Biochemist: The residue that catches my eye is a glutamate on one of the target's helices, with the binder's loops gathered around it. The target is Csx3, a bacterial CRISPR-associated protein, and the binder is a nanobody, numbered sequentially along its chain.

Target sequence: MQNKIEIDLSNIFKTISCTNAKLSDLDQYIDMVLEQAGEGNEITLTGAAPIWLYLKIAHALHGKAKRLLYSAPGQGISDFEVFNHDPN

Starting nanobody: QVQLVESGGGLVQAGGSLRLSCAASGRTDSIYIHGWFRQAPGKEREFVAAILFGSDKTYYADSVKGRFTISRDNAKNTVYLQMNSLKPEDTAVYYCAAFTPMITRDSSGDNQIYWGQGTQVTVSS

This is the structural model for those sequences.
């Protein structure tokens, strides 16, 4: 059974780097996200974070997650699928 | 669902050493990252060190690299921060944190991050 996991990127970088995400900490952010995401799960990314962090994290998850979604609940947008390795 | 208790803080002279402990209880099998953070008076909380439980990889802030070591004892559900070559600028309240997965977006009150109450470390010159 795959899990459905939500990862708030603002929690990741604010916890590690205080107020702003730093490109020099990127490998640490990736490792933290991959540790939480596991393998073969459905991952929803959310949180106020730089575009470059979203791009790098989505790329790193491509080989690990079964399905990746983006959620922006405060923006009036439904969750949308970034990729799905097991589409119907 | 996870409780964290820090210990081992105190007063030490510059150049000295302290070892902080963070004992975890509750749903400790769900923890995938432990970290240490610190906050000096009038400053924002800053990252100190983390250990990833799956890979055993460790990470350190640049300001402590080479002086501090994070480690764990799974039998005791305890994570340690060995602090060597302490400097007055290391003076802060040190907080232990545990990261647990949020399996669903169900708002049952689960947190992804649990914090301890903190332990004071004071380094005199």
């Amino acid at each position: 059974m795959q899990n459905k996991i939500e990862i708030d990127l603002s929690n990741i970088f604010k916890t590690i780097s205080c107020t702003n995400a730093k490109l020099s900490d990127l490998d640490q952010y990736i490792d933290m996200v991959l540790e939480q995401a596991g393998e073969g799960n459905e991952i929803t990314l959310t949180g106020a974070a730089p575009i470059w962090l979203y791009l790098k994290i989505a790329h790193a998850l491509h080989g690990k997650a079964k399905r990746l979604l983006y959620s922006a609940p405060g923006q009036g947008i439904s969750d949308f699928e970034v990729f799905n390795h097991d589409p119907n | 669902q996870v409780q964290l208790v820090e210990s081992g803080g105190g007063l030490v002279q510059a150049g000295g050493s302290l070892r902080l402990s963070c004992a975890a209880s509750g749903r400790t099998d769900s923890i995938y990252i432990h970290g240490w953070f610190r906050q000096a008076p009038g400053k924002e909380r800053e990252f100190v060190a983390a250990i990833l439980f799956g890979s055993d990889k460790t990470y350190y802030a640049d300001s402590v690299k080479g002086r501090f070591t994070i480690s764990r004892d799974n039998a005791k559900n305890t994570v340690y921060l060995q602090m060597n070559s302490l400097k007055p600028e290391d003076t802060a309240v040190y907080y232990c944190a545990a990261f647990t997965p949020m399996i669903t977006r169900d708002s049952s009150g689960d947190n992804q991050i649990y914090w301890g109450q903190g332990t004071q470390v004071t380094v005199s010159s």

Structural biologist: That is the target's Glu35, on a helix with Gln28, Asp31, Met32 and Gln36. The site also includes a second helix bearing Thr15 and a strand running through Lys4 and Glu6. All structures and binding outcomes here are computed, and none is measured. We compare each design with the best so far, the reference.

Biochemist: Does I103L, in CDR3, compromise predicted binding relative to the starting nanobody?

Structural biologist: No, it matches it. Ile103 grazes the target's Lys4 and Ile5, while leucine rests against Asn3. That apparently trades one modest contact for another, and the reference stays.

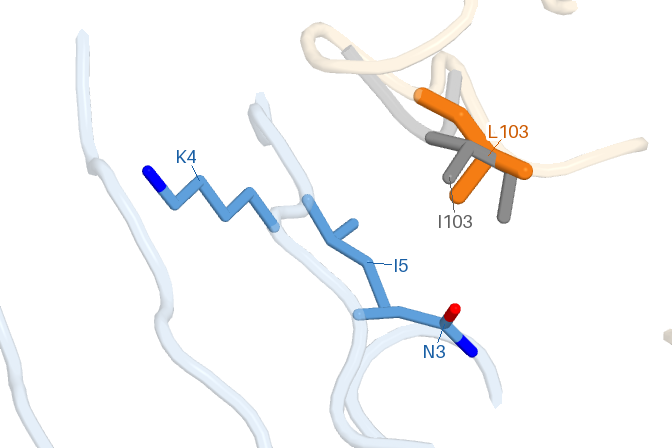
I103L beside target Asn3, Lys4 and Ile5, with the old side chain gray, the new one orange and target residues blue. Throughout, dashed lines are the polar contacts of just the one model drawn; the description keeps to bonds found in a majority of the models.

Biochemist: Up, down or flat: how does G54I affect binding?

Structural biologist: Up, in the prediction. This CDR2 position keeps its backbone hydrogen bond to the target's Glu35 and adds a side chain that packs against it, probably a useful extra surface. The binder also gains a Phe53 backbone bond to Glu35, and its Ile113 and Trp115 meet the target's Thr15. This becomes the reference.

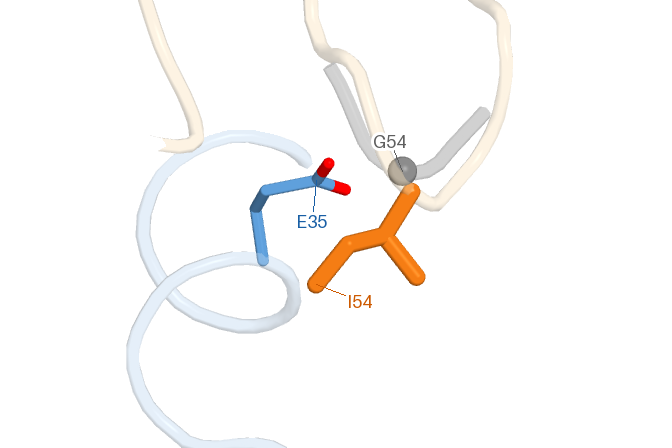
G54I beside target Glu35.

Biochemist: If I drop F99L from the panel, do I miss a better binder?

Structural biologist: No, predicted binding declines. Phe99 in CDR3 lies against the target's Thr15 and Met32, which leucine only brushes. Framework contacts with the target's Cys18 and Gln28 also go, suggesting that the ring helps seat the nanobody.

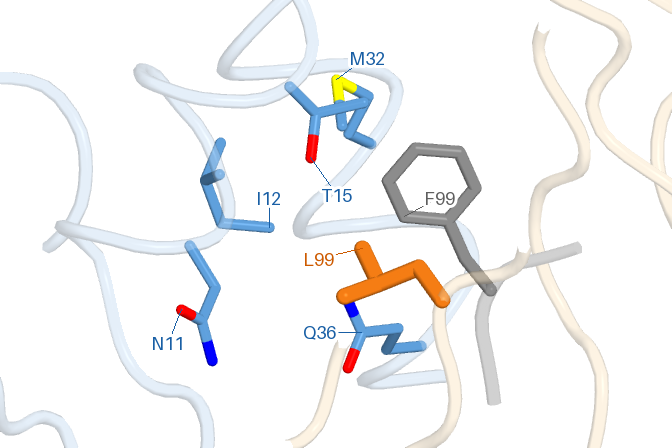
F99L with target Asn11, Ile12, Thr15 and Met32.

Biochemist: Does P101I weaken or strengthen binding?

Structural biologist: Neither; the prediction is steady. Isoleucine in this CDR3 position packs against the target's Ile5, which proline hardly reaches, but the binder's Ile113 loses Thr15. The two may cancel, and we keep proline.

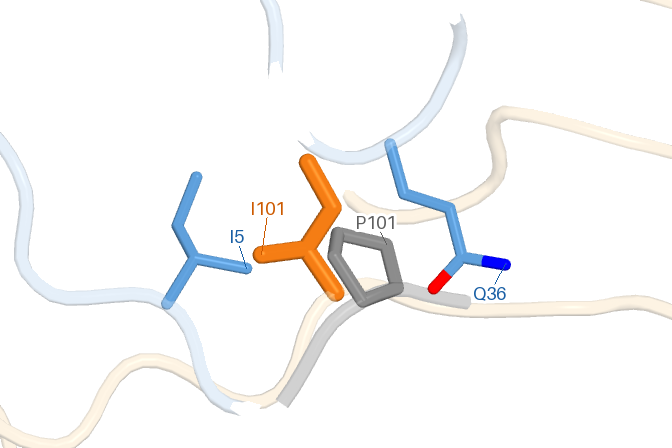
P101I near target Ile5 and Gln36.

Biochemist: Can you tell me whether S55D/P101F improves or worsens binding?

Structural biologist: It greatly worsens predicted binding, leaving no reliable pose. Ser55 in CDR2 bonds to the target's Glu35 through both backbone and side chain. Aspartate would bring a negative charge to that acid, and phenylalanine might crowd position 101, but I can't separate their effects.

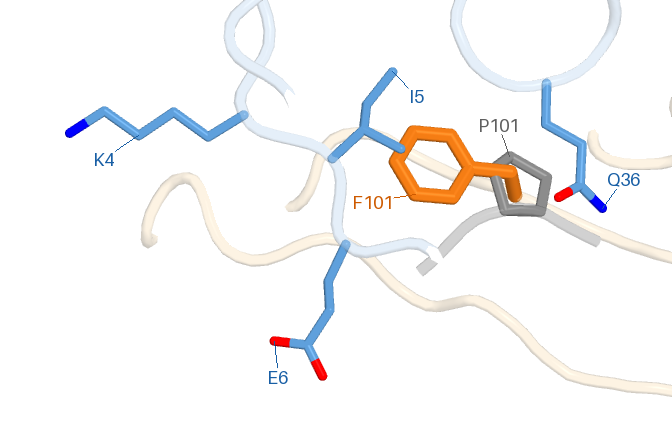
P101F laid onto the earlier design's pose, near target Lys4, Ile5, Glu6 and Gln36.

Biochemist: Is I33L/S55V worse at binding than the reference?

Structural biologist: Yes, far worse by prediction, and the model cannot place it with confidence. Ile33 in CDR1 fits against the target's Met32, Glu35 and Gln36. Leucine changes that shape, while valine removes Ser55's hydroxyl. Either could be responsible.

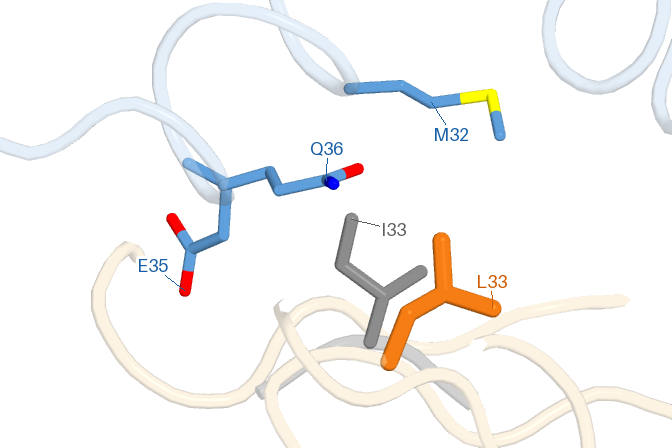
I33L near target Met32, Glu35 and Gln36.

Biochemist: Does Y59E compromise binding?

Structural biologist: Yes, it is predicted to. Tyr59 in CDR2 lies against the target's Gln28 and Asp31 and hydrogen-bonds to the latter. Glutamate gives up those contacts and sits close to Asp31, where like charges probably repel.

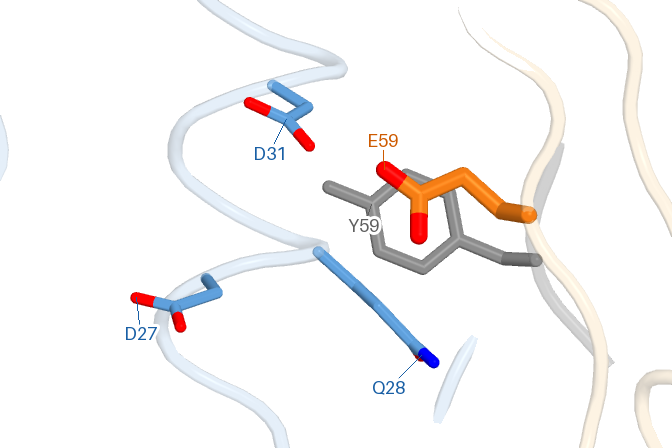
Y59E near target Asp27, Gln28 and Asp31.

Biochemist: Up, down or flat for I103Y/T104Y?

Structural biologist: Flat, as modelled. Both original CDR3 residues only skim the target's Lys4. Tyr103 packs against Asn3 and Ile5, and Tyr104 against Lys4, with a bond between their backbones. The binder's Trp115 loses Thr15, however. With no net gain, we keep neither tyrosine.

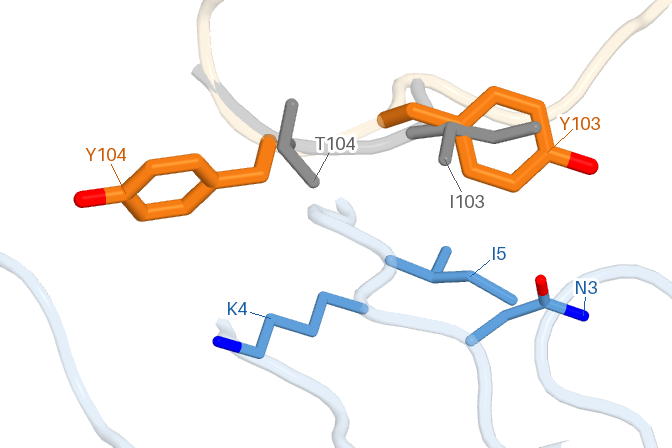
I103Y/T104Y beside target Asn3, Lys4 and Ile5.

Biochemist: Would dropping F99N/I103G mean missing a better binder?

Structural biologist: No, expected binding falls. Asn99 touches and hydrogen-bonds to the target's Thr15 but loses Met32, while Gly103 just grazes Glu6. The framework loses Cys18 and Gln28, as with F99L, so I suspect the missing ring, though the glycine may contribute.

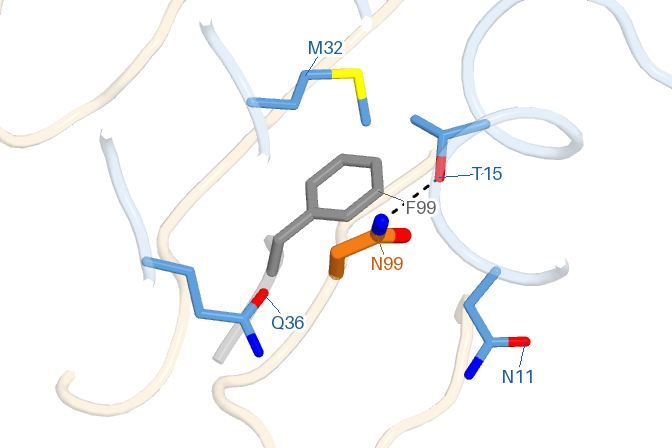
F99N near target Asn11, Thr15 and Met32.

Biochemist: Does Y32N/I113L weaken or strengthen binding?

Structural biologist: It strengthens predicted binding. In the reference, Tyr32 of CDR1 scarcely meets the target's Glu35, whereas asparagine packs against it and bonds to its backbone. Leu113 in CDR3 has less contact with the target's Thr15 than isoleucine does, and the binder's Thr104 gains a bond to the Lys4 backbone. Asn32 looks the likelier contributor, but neither mutation appears alone. Both enter the reference.

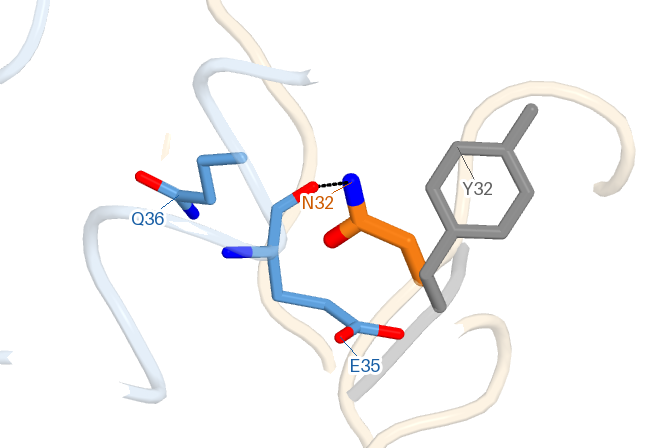
Y32N beside target Glu35 and Gln36.

Biochemist: On this reference, does F99L improve or worsen binding?

Structural biologist: It worsens it sharply in the prediction. Leucine packs against the target's Gln36 in place of Thr15 and Met32, and the framework loses contacts with Thr15, Cys18 and Gln28. Again, the ring seems to support contacts beyond its own.

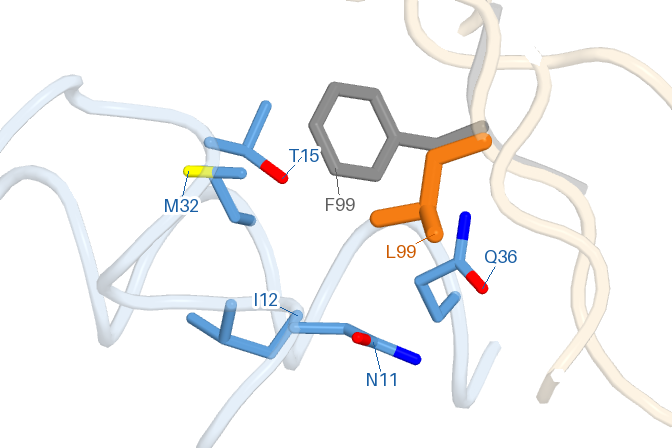
F99L with target Thr15, Met32 and Gln36.

Biochemist: Is I33D/L52R worse than the reference?

Structural biologist: Yes, its computed binding is far worse, and no dependable pose emerges. Ile33 covers the target's Met32 and Glu35, and Leu52 in CDR2 covers Asp31 and Glu35. Arginine might seem suited to those acids, but putting charges into these packed positions plausibly disrupts the fit. Either mutation could account for it.

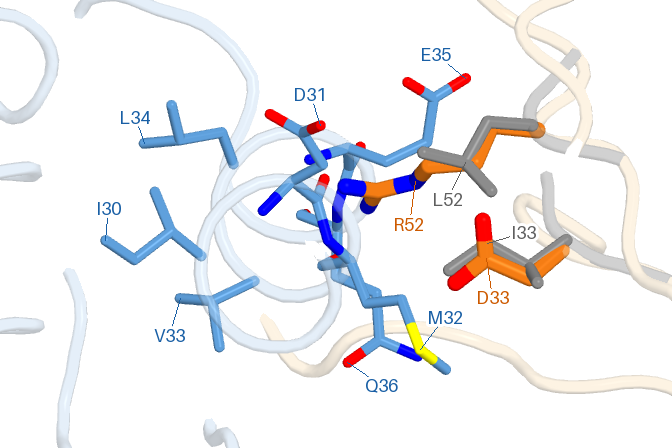
I33D/L52R laid onto the earlier design's pose, near target Asp31, Met32, Glu35 and Gln36.

Biochemist: Does L52F/S55G compromise binding?

Structural biologist: Yes, severely, by prediction. Phe52 retains leucine's contacts with the target's Asp31 and Glu35 and adds Met32. Gly55 makes no lasting contact, so both of serine's bonds to Glu35 disappear.

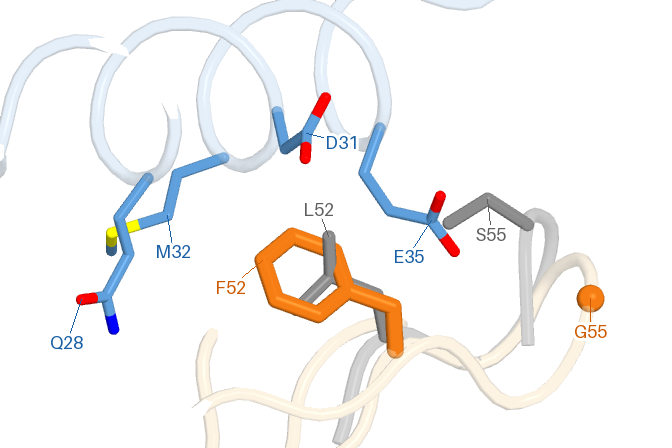
L52F/S55G near target Asp31, Met32 and Glu35.

Biochemist: And L52F alone: up, down or flat?

Structural biologist: Predicted flat, so leucine stays. The ring touches the same three target residues without evident benefit. That points to S55G as the cause of the previous drop, at least alongside Phe52, probably through the lost hydrogen bonds.

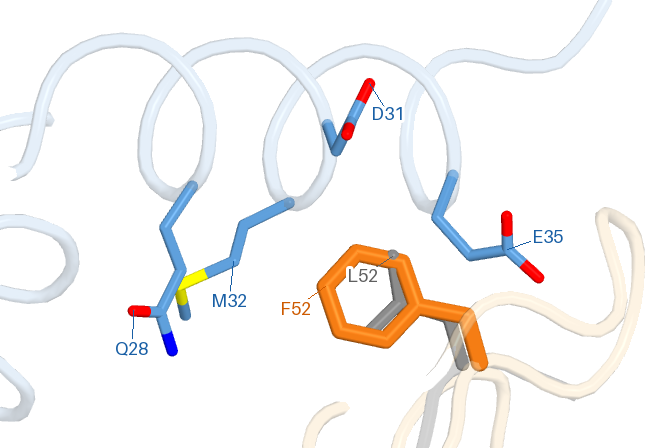
L52F near target Asp31, Met32 and Glu35.

Biochemist: If I leave out L52K/I54Y, do I miss a better binder?

Structural biologist: No, predicted binding plunges and the pose is uncertain. Leu52 and Ile54 both pack against the target's Glu35. Lysine adds charge and tyrosine adds bulk, and either might spoil that fit. As with arginine, a positive residue at 52 is no guarantee of success beside these acids.

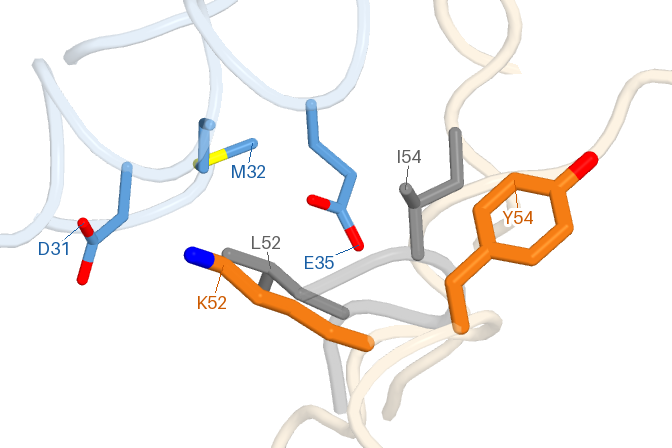
L52K/I54Y laid out near target Asp31, Met32 and Glu35.

Biochemist: Does M102V weaken or strengthen binding?

Structural biologist: It strengthens it in the model. Valine loses methionine's packing against the target's Glu6 but keeps the bond between their backbones. Elsewhere in CDR3, Phe99 gains the target's Ile12 and Gln112 gains Asn11. Valine favors an extended backbone, which may help the loop lie along the target's strand. This is the new reference.

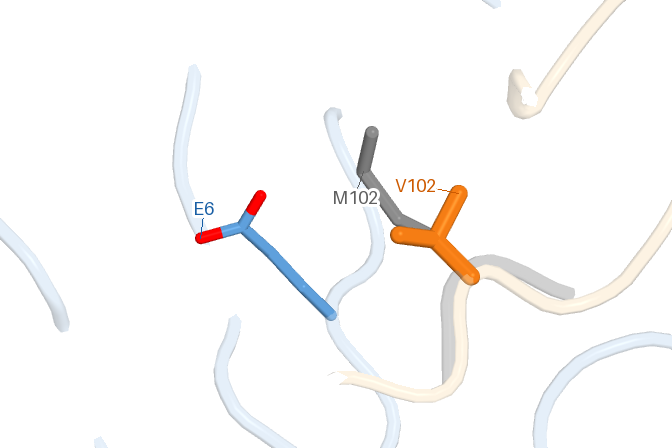
M102V beside target Glu6.

Biochemist: Does T100S improve or worsen binding?

Structural biologist: It worsens predicted binding. Both residues only brush the target's Gln36, so direct contacts don't explain it. The binder's Asn32 loses its bond to Gln36, and Gln112 its packing against Asn11. Perhaps threonine's methyl group helps shape CDR3.

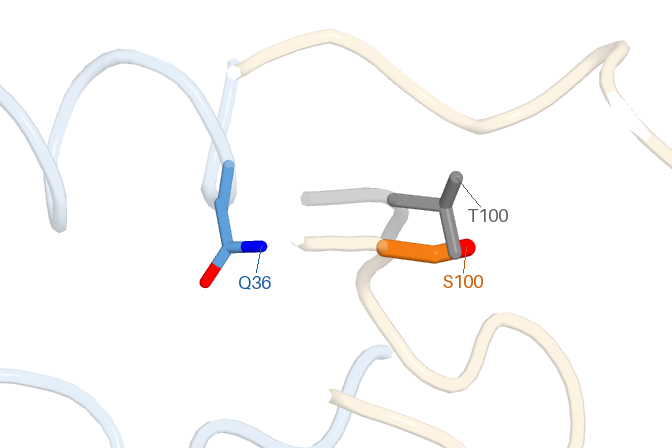
T100S near target Gln36.

Biochemist: Is F53P worse than the reference?

Structural biologist: Yes, far worse as computed. Proline touches the target's Glu35 but lacks the backbone NH to donate a hydrogen bond as Phe53 does, which may be why the pose shifts. The binder's Pro101 finds the target's Ile7, Asp8 and Ile12, while Asn32 loses Glu35 and Gln36.

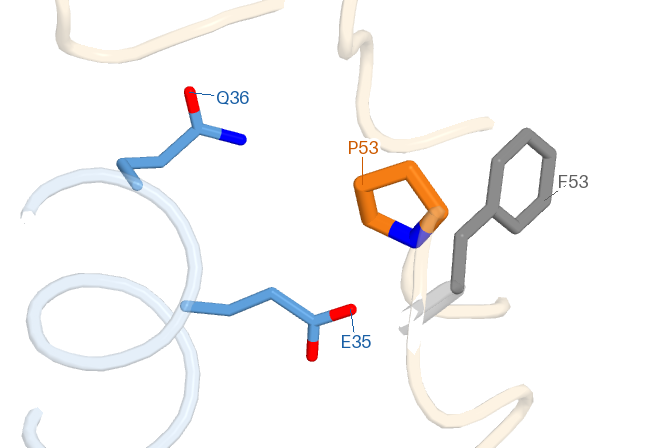
F53P near target Glu35 and Gln36.

Biochemist: Does F53V compromise binding?

Structural biologist: No, it is predicted to match the reference, which stays. Valine preserves the backbone bond to the target's Glu35, and the binder's Gln112 picks up packing against Asp8. Together with proline, this suggests that position 53 matters more for its backbone than its ring.

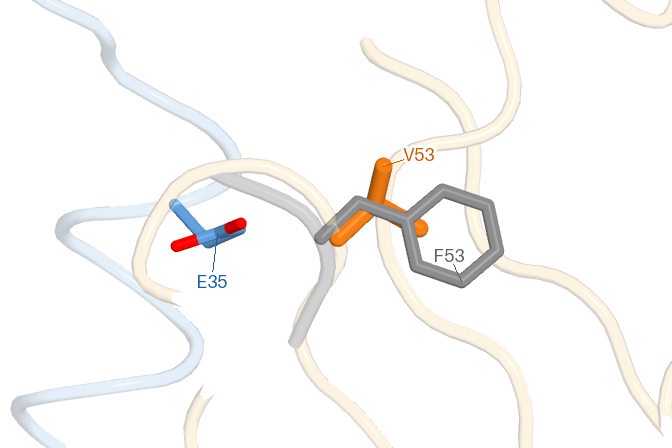
F53V beside target Glu35.

Biochemist: Which design is best overall?

Structural biologist: The one carrying Y32N/G54I/M102V/I113L. Its modelled interface is confident, and it is predicted to bind far better than the starting nanobody.

Final sequence: QVQLVESGGGLVQAGGSLRLSCAASGRTDSINIHGWFRQAPGKEREFVAAILFISDKTYYADSVKGRFTISRDNAKNTVYLQMNSLKPEDTAVYYCAAFTPVITRDSSGDNQLYWGQGTQVTVSS

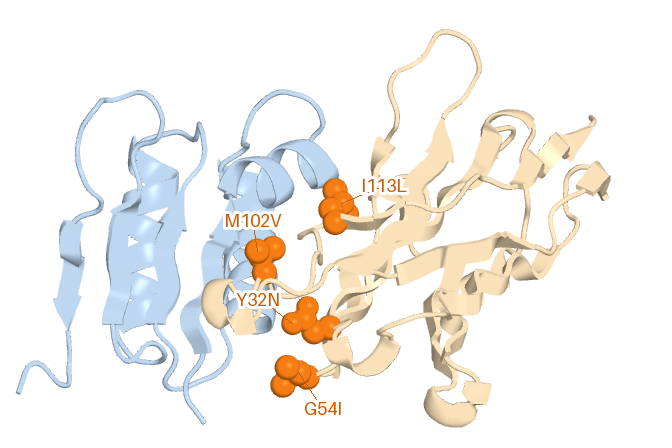
The final complex, with the target pale blue, the binder pale orange and side chains that differ from the start as orange spheres.

Biochemist: So what does this target want from a binder?

Structural biologist: The predictions favor surrounding the target's Glu35 with backbone bonds from binder positions 53 to 55, Ser55's hydroxyl, and packing from Ile33, Ile54 and leucine or phenylalanine at 52. Asn32 fits there too, though its benefit is inseparable from Leu113's. The target's Asp31 suits Tyr59 and a salt bridge from Lys57.

They also favor Phe99 against the target's Ile12, Thr15 and Met32, with the framework's Phe37, Phe47 and Trp115 resting on the Thr15 helix. Thr100 is worth keeping, and Val102 and Thr104 pair their backbones with the target's Glu6 and Lys4. Extra packing from positions 101, 103 and 104 brings no predicted gain.

They argue against proline at 53, an acid at 59, a smaller residue at 99 and losing Ser55. Charges at 33 or 52 look risky too, although that evidence comes only from paired mutations.